Nanobody mutations against a Sphingorhabdus thioesterase domain-containing protein

The target was a thioesterase domain-containing protein from Sphingorhabdus; thioesterases as a class cleave thioester bonds. The binder was a nanobody of 121 residues, and both chains are numbered sequentially.

Target sequence: MNKVFDQLPPYAAALGVEILGQENNMPIITMPYSDKVAGRPGYWHGGAMSAILEMAAIAAIMTKLNMLDDEISFKQVNVTVDFLRGGVQAPIQAVGIITRIGRTLANVEAVAWQDDRHKLVASAQMHYLLEAAGK

Starting nanobody sequence: QVQLVESGGGLVQAGGSLRLSCAASGRTDNAYAMGWFRQAPGKEREFVAVVYVNSGRTDYAHSVKGRFTISRDNAKNTVYLQMNSLKPEDTAVYYCAVNGFPSAGEGSAYWGQGTQVTVSS

The two are predicted to dock like this:
């Protein structure tokens, strides 16, 4: 059973997120193109690309916390997104990369691509506050 | 390792129906997508249909939309392809696959041995 998929926010399901596999034990997600995610004609909206990167980061954090102590909650503190190439009318894939996870903070990067894993459409760095559950 | 066993192929008249089955066994916890490809003689293998395991969302090749229906029995790790209104151009070996959908960028696909479907006019 893919516990991480069930731990994604309802927004991921609304956008059609699927899990395709894994990279270094972190889930690779995909999100389909639709009119819900369109920006300028023929291209993904930058906000939708940011959402893909956030969902990939959430999947990575949940994967890590499920291995450690799953009574830890997390909240996004910030995100910095670099838009590197326009996203064309095709699915976008993304994966999160945990660069640091301490007691109170996590640093997570995410990268997104379409047809070539090495040709990124976007990337992000995100910081999360970690809290013991019930606070 | 995932092992895939297809069944349900055969000879059928144009306009008829067949139902293909594919049972998955072994380590199925890494199965994210299940579905079908087909290969006609002298042609490249082509995508037919997929169901995504976690969401249940399905997708189809344009050439089979409205005629073919993919479904999955979660309890049995089995995927089905209901093929209606069959045409001679549907004649091919049908391969069950786990992963490798929708893009070929996923390198961890598992394949069945294939089942022949022949549609006569």
């Amino acid at each position: 059973m893919n516990k991480v998929f069930d731990q994604l926010p309802p927004y991921a399901a609304a956008l059609g997120v699927e899990i395709l596999g894994q990279e270094n034990n972190m889930p690779i997600i995909t999100m389909p193109y639709s009119d819900k995610v369109a920006g300028r004609p023929g291209y993904w909206h930058g906000g939708a690309m940011s959402a893909i990167l956030e969902m990939a980061a959430i999947a990575a954090i949940m994967t890590k916390l499920n291995m450690l102590d799953d009574e830890i909650s997390f909240k996004q503190v910030n995100v910095t997104v670099d838009f590197l190439r326009g996203g064309v009318q095709a699915p976008i894939q993304a994966v999160g990369i945990i660069t640091r996870i301490g007691r109170t903070l996590a640093n997570v990067e995410a990268v997104a691509w379409q047809d070539d894993r090495h040709k990124l459409v976007a990337s992000a760095q995100m910081h999360y506050l970690l809290e013991a559950a019930g606070k | 390792q995932v092992q895939l066993v297809e069944s349900g192929g055969g000879l059928v008249q144009a306009g008829g129906s067949l139902r293909l089955s594919c049972a998955a066994s072994g380590r199925t916890d890494n199965a994210y997508a299940m579905g079908w490809f087909r290969q006609a003689p002298g042609k490249e293998r082509e995508f037919v249909a997929v169901v995504y395991v976690n969401s249940g969302r399905t997708d189809y090749a344009h050439s089979v939309k409205g005629r073919f229906t993919i479904s999955r029995d979660n309890a049995k790790n089995t995927v089905y392809l209901q093929m209606n209104s069959l045409k001679p151009e549907d004649t091919a070996v049908y391969y069950c696959a786990v992963n490798g959908f929708p893009s070929a960028g996923e390198g961890s696909a598992y394949w069945g041995q294939g089942t022949q479907v022949t549609v006569s006019s």

All structures here were computed, and every effect on binding comes from a prediction model, not from a laboratory test.

The starting nanobody was modelled against one strand of the target, E18 to G21, and a nearby helix residue, F5. From CDR1, binder Y32 lay against target I19, L20 and G21. From CDR2, Y52 covered E18, N54 touched F5, S55 hydrogen-bonded to E18, and R57 formed a salt bridge with E18. Each mutant below was compared with the parent sequence, meaning the best design so far.

The first mutant combined Y52D and R57F, both in CDR2, and came out behind in the prediction. In the parent sequence both residues met target E18. The mutant gave no reliable placement for either new side chain. Aspartate would bring negative charge towards an acidic residue, and phenylalanine cannot form a salt bridge, so either change may have contributed.

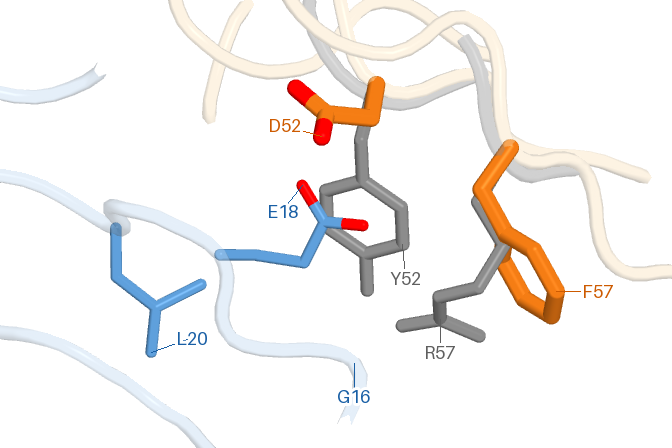
Y52D and R57F near target residues G16, E18 and L20, with the old side chains in gray, the new ones in orange and the target in blue. In every panel, a dashed line is a polar contact in that particular model; the text goes by what most predictions agree on, which may be fewer bonds.

Y32R in CDR1 was then paired with S55T in CDR2, and the pair was predicted to be harmful. Y32 had covered I19, L20 and G21, while S55 had hydrogen-bonded to E18. Neither replacement was positioned with confidence. Arginine lacks the aromatic ring that suited this largely nonpolar patch, a likely part of the loss, but the effect of S55T cannot be separated.

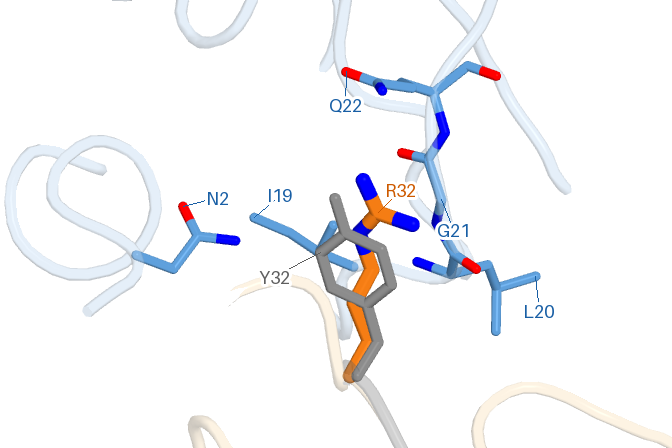
Y32R near target residues N2, I19, L20, G21 and Q22.

Y32L tested the same CDR1 position alone, and it too was expected to reduce affinity. Leucine is nonpolar but smaller than tyrosine and has no ring. Although its modelled position was uncertain, the result suggests that greasiness alone does not replace the aromatic contact with I19, L20 and G21.

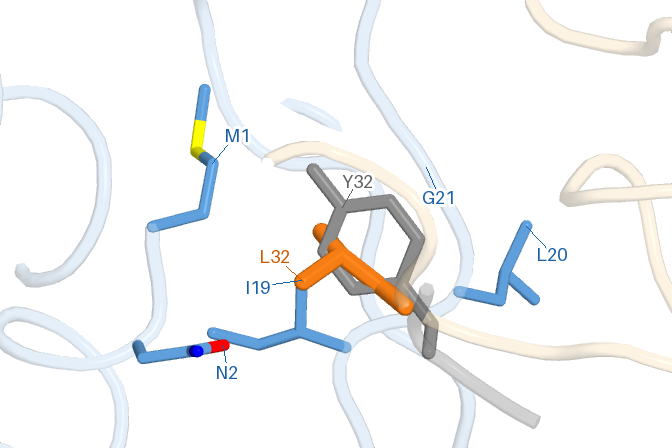
Y32L near target residues M1, N2, I19, L20 and G21.

The S55G mutant, altered only in CDR2, came out behind. Serine's hydroxyl had supplied a hydrogen bond to target E18. Glycine has no side chain with which to make one, which probably explains the loss, even though the mutant's own pose was unclear.

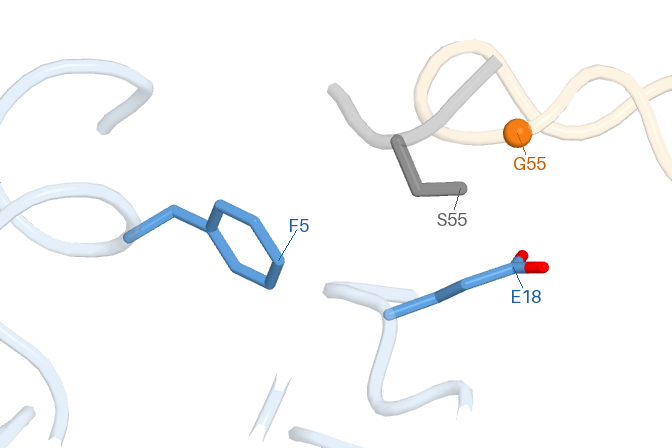
S55G near target residues F5 and E18.

Y52Q in CDR2 came together with F101Y in CDR3, and this mutant was predicted to be harmful. Y52 had lain over E18, whereas F101 had made only slight contact with L20. Glutamine is polar and has no ring, so the loss of aromatic cover at position 52 is a plausible cause. The model did not settle on a pose, and F101Y may also have played a part.

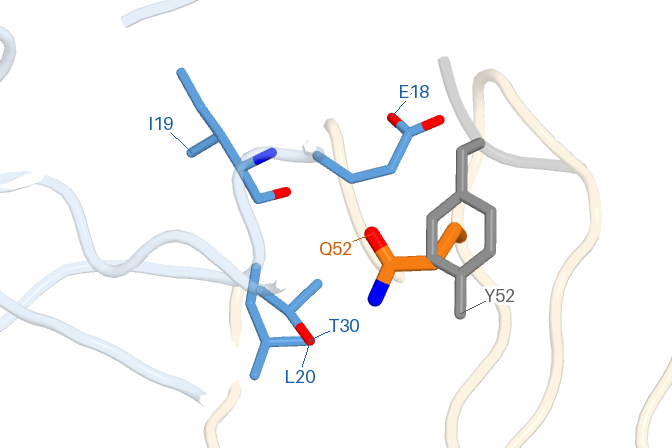
Y52Q near target residues E18, I19, L20 and T30.

T28I, in CDR1, was expected to reduce affinity. T28 had no steady contact with the target, and the isoleucine could not be placed reliably. The contacts therefore do not explain this result.

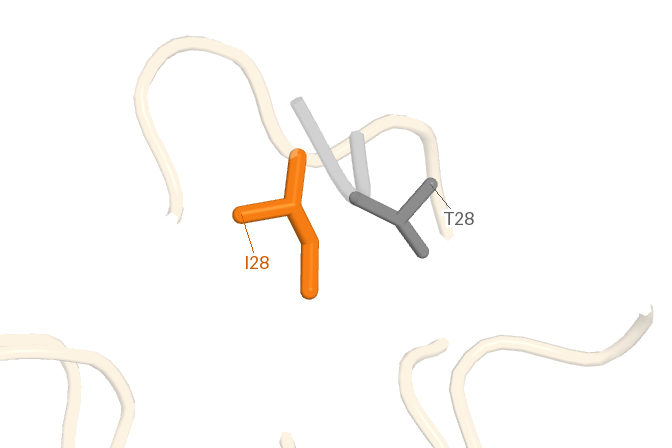
T28I, with no target residue close enough to be drawn.

Y32E returned to the CDR1 tyrosine and came out behind in the prediction. Glutamate replaces a ring with a negative charge, a poor exchange against I19, L20 and G21. Its placement was again uncertain, but arginine, leucine and glutamate all lack the aromatic ring that tyrosine brought.

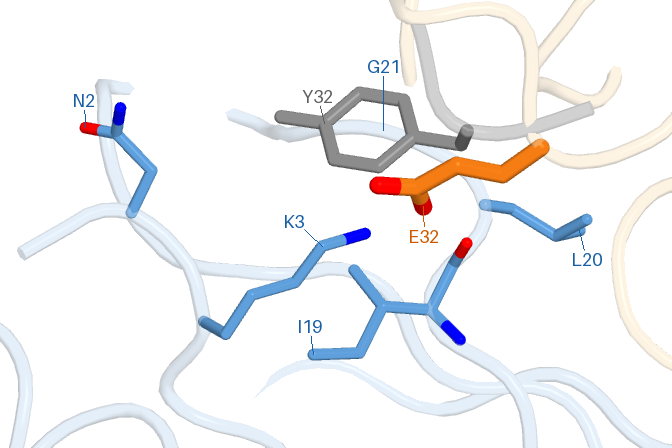
Y32E near target residues N2, K3, I19, L20 and G21.

A33S, next to Y32 in CDR1, was predicted to be helpful. Neither the alanine nor the serine made a steady contact with the target, but the modelled pose shifted. The contact at this position does not account for the gain. S33 was carried forward into the parent sequence.

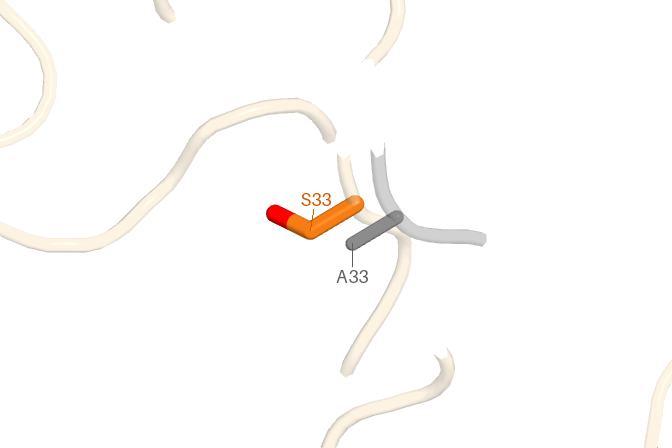
A33S, with no target residue close enough to be drawn.

On this new parent sequence, S55L was expected to reduce affinity. The serine had hydrogen-bonded to E18. Leucine instead lay against F5, A13, G16 and E18, and the binder's backbone at this position hydrogen-bonded to E18. N54 also gained a hydrogen bond to E18, but R57 lost its salt bridge there as the pose moved. The added nonpolar contact apparently did not make up for that lost charge pairing.

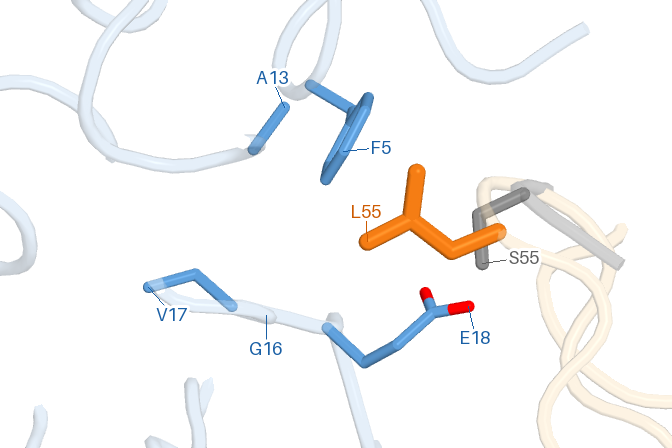
S55L near target residues F5, A13, G16, V17 and E18.

R57P in CDR2 and F101L in CDR3 were made together and were predicted to be harmless, with affinity about unchanged. R57 had paired with E18 and hydrogen-bonded to the backbone of G16; proline kept only a nonpolar contact with E18. L101 touched I28 as well as L20, the residue F101 had already met. In the shifted pose, Y32 hydrogen-bonded to N2 and N54 to the backbone of N2, while binder E106 came near target E23, a like charge. New contacts may have offset the lost ones, but the two mutations cannot be judged separately. Neither was kept.

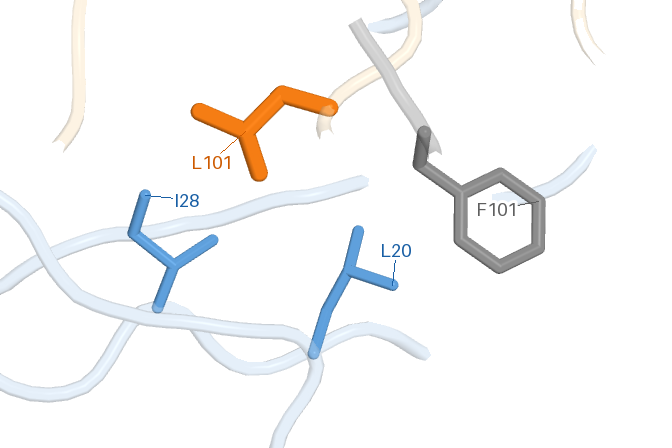
F101L near target residues L20 and I28.

Y52D and S55Q, both in CDR2, came out far behind. In the parent sequence Y52 now covered E18, L20 and T30, and S55 hydrogen-bonded to E18. Neither substitute was confidently positioned. An added negative charge near E18 is a likely problem, though S55Q may share the blame.

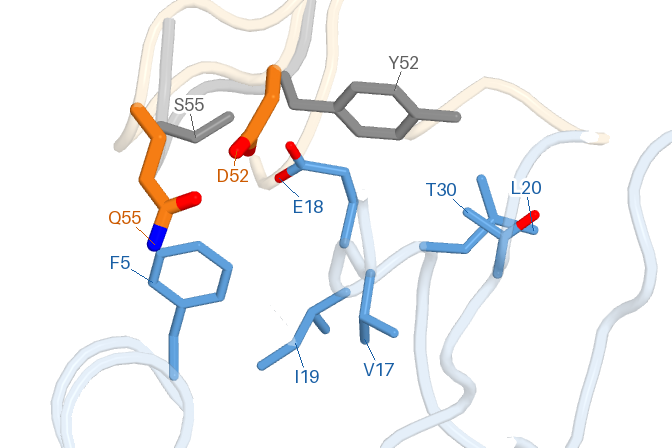
Y52D and S55Q near target residues F5, V17, E18, I19, L20 and T30.

V53P, at the CDR2 residue between Y52 and N54, was predicted to be strongly harmful. V53 had no steady target contact, so no direct contact explains the drop. Proline restricts the backbone, which may have disturbed the loop carrying its neighbours, but the uncertain pose cannot confirm this.

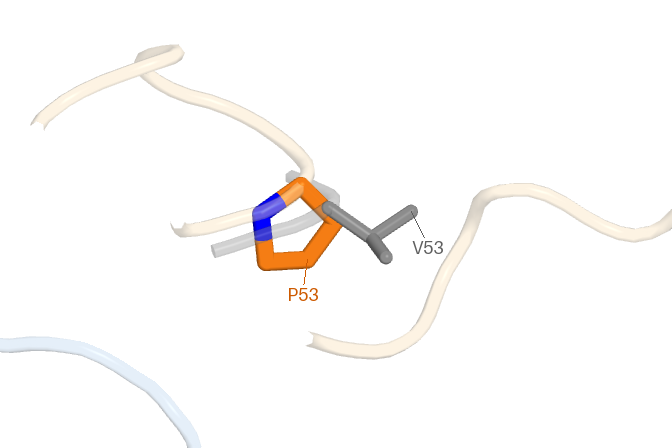
V53P, with no target residue close enough to be drawn.

R57H in CDR2 was joined by S103R in CDR3, and the mutant was expected to reduce affinity. H57 kept a hydrogen bond to E18 but not the salt bridge or the bond to the backbone of G16. S103 had rested against Q93; R103 only grazed W113 and Q114. As the pose shifted, F101 also lost L20. Weaker charge pairing at position 57 may have contributed, but the share of each mutation is unknown.

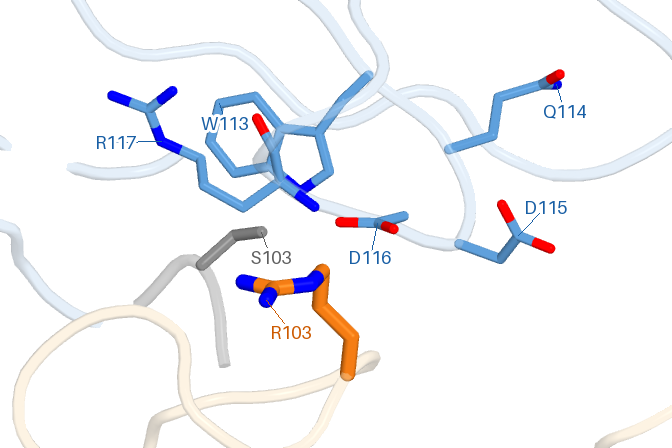
S103R near target residues W113, Q114, D115, D116 and R117.

P102Q and G105P, both in CDR3, came out far ahead in the prediction. Before the change neither residue had a steady target contact; afterwards Q102 made only a slight one with D115, and P105 still had none. The clearer gains were at neighbours: F101 reached W113, and S103 hydrogen-bonded to the backbone of R117. The pair may have favored a better loop shape, but neither mutation can be credited alone. Both were carried forward.

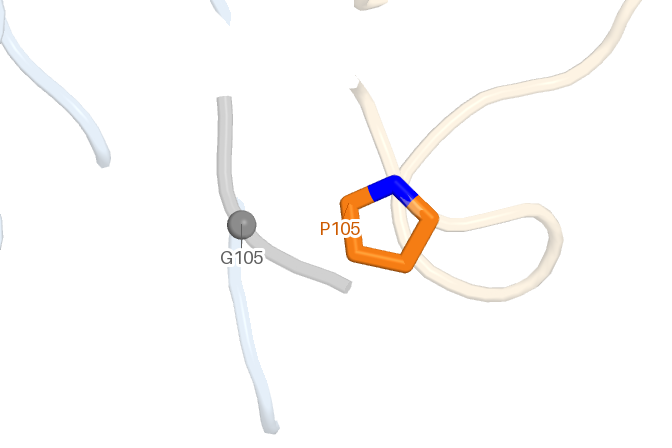
G105P, with no target residue close enough to be drawn.

G100L, in the same loop, was predicted to be strongly harmful. Like the glycine, the leucine made only slight contact with L20. Meanwhile F101 lost W113 and S103 lost its hydrogen bond to the backbone of R117. The bulkier, less flexible residue probably disturbed the loop.

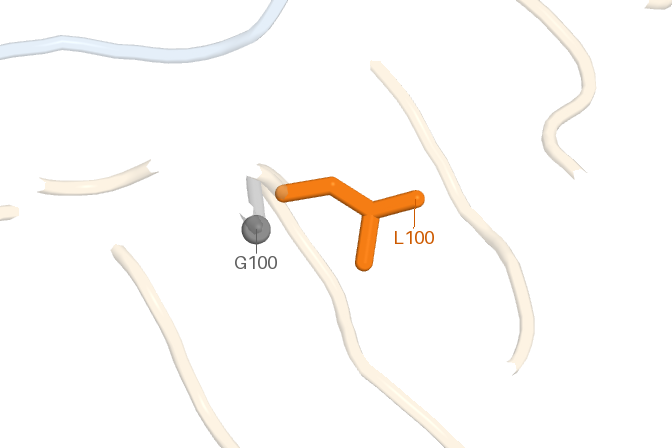
G100L, with no target residue close enough to be drawn.

The best design overall therefore carried A33S, P102Q and G105P, and was expected to bind far better than the starting nanobody.

Final nanobody sequence: QVQLVESGGGLVQAGGSLRLSCAASGRTDNAYSMGWFRQAPGKEREFVAVVYVNSGRTDYAHSVKGRFTISRDNAKNTVYLQMNSLKPEDTAVYYCAVNGFQSAPEGSAYWGQGTQVTVSS

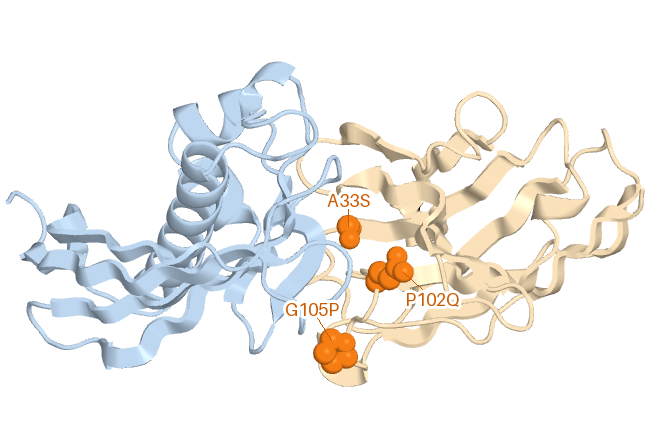
The whole final complex, with the target in pale blue, the binder in pale orange and the side chains that differ from the start as orange spheres.

In its confident modelled interface, S33 hydrogen-bonded to the backbone of L20, a contact not seen when A33S was first made.

For this target, the predictions favor an aromatic residue at position 32, where tyrosine covered the strand around I19 and G21 and arginine, leucine and glutamate all fell behind. They also favor tyrosine at 52, over E18, L20 and T30; aspartate and glutamine did worse, though always alongside another mutation. At 55, a small side chain able to hydrogen-bond to E18 suits best: glycine and leucine each lost ground alone, while threonine and glutamine were tested only in pairs. Arginine at 57 matches the negative charge of E18, yet it may not be essential, since proline held even when combined with F101L. In CDR3, F101 and S103 seem to need a loop that lets them reach W113 and the backbone of R117. That favors glycine at 100 and the pair Q102 and P105. Changes to avoid include proline at 53, isoleucine at 28 and added negative charge facing E18.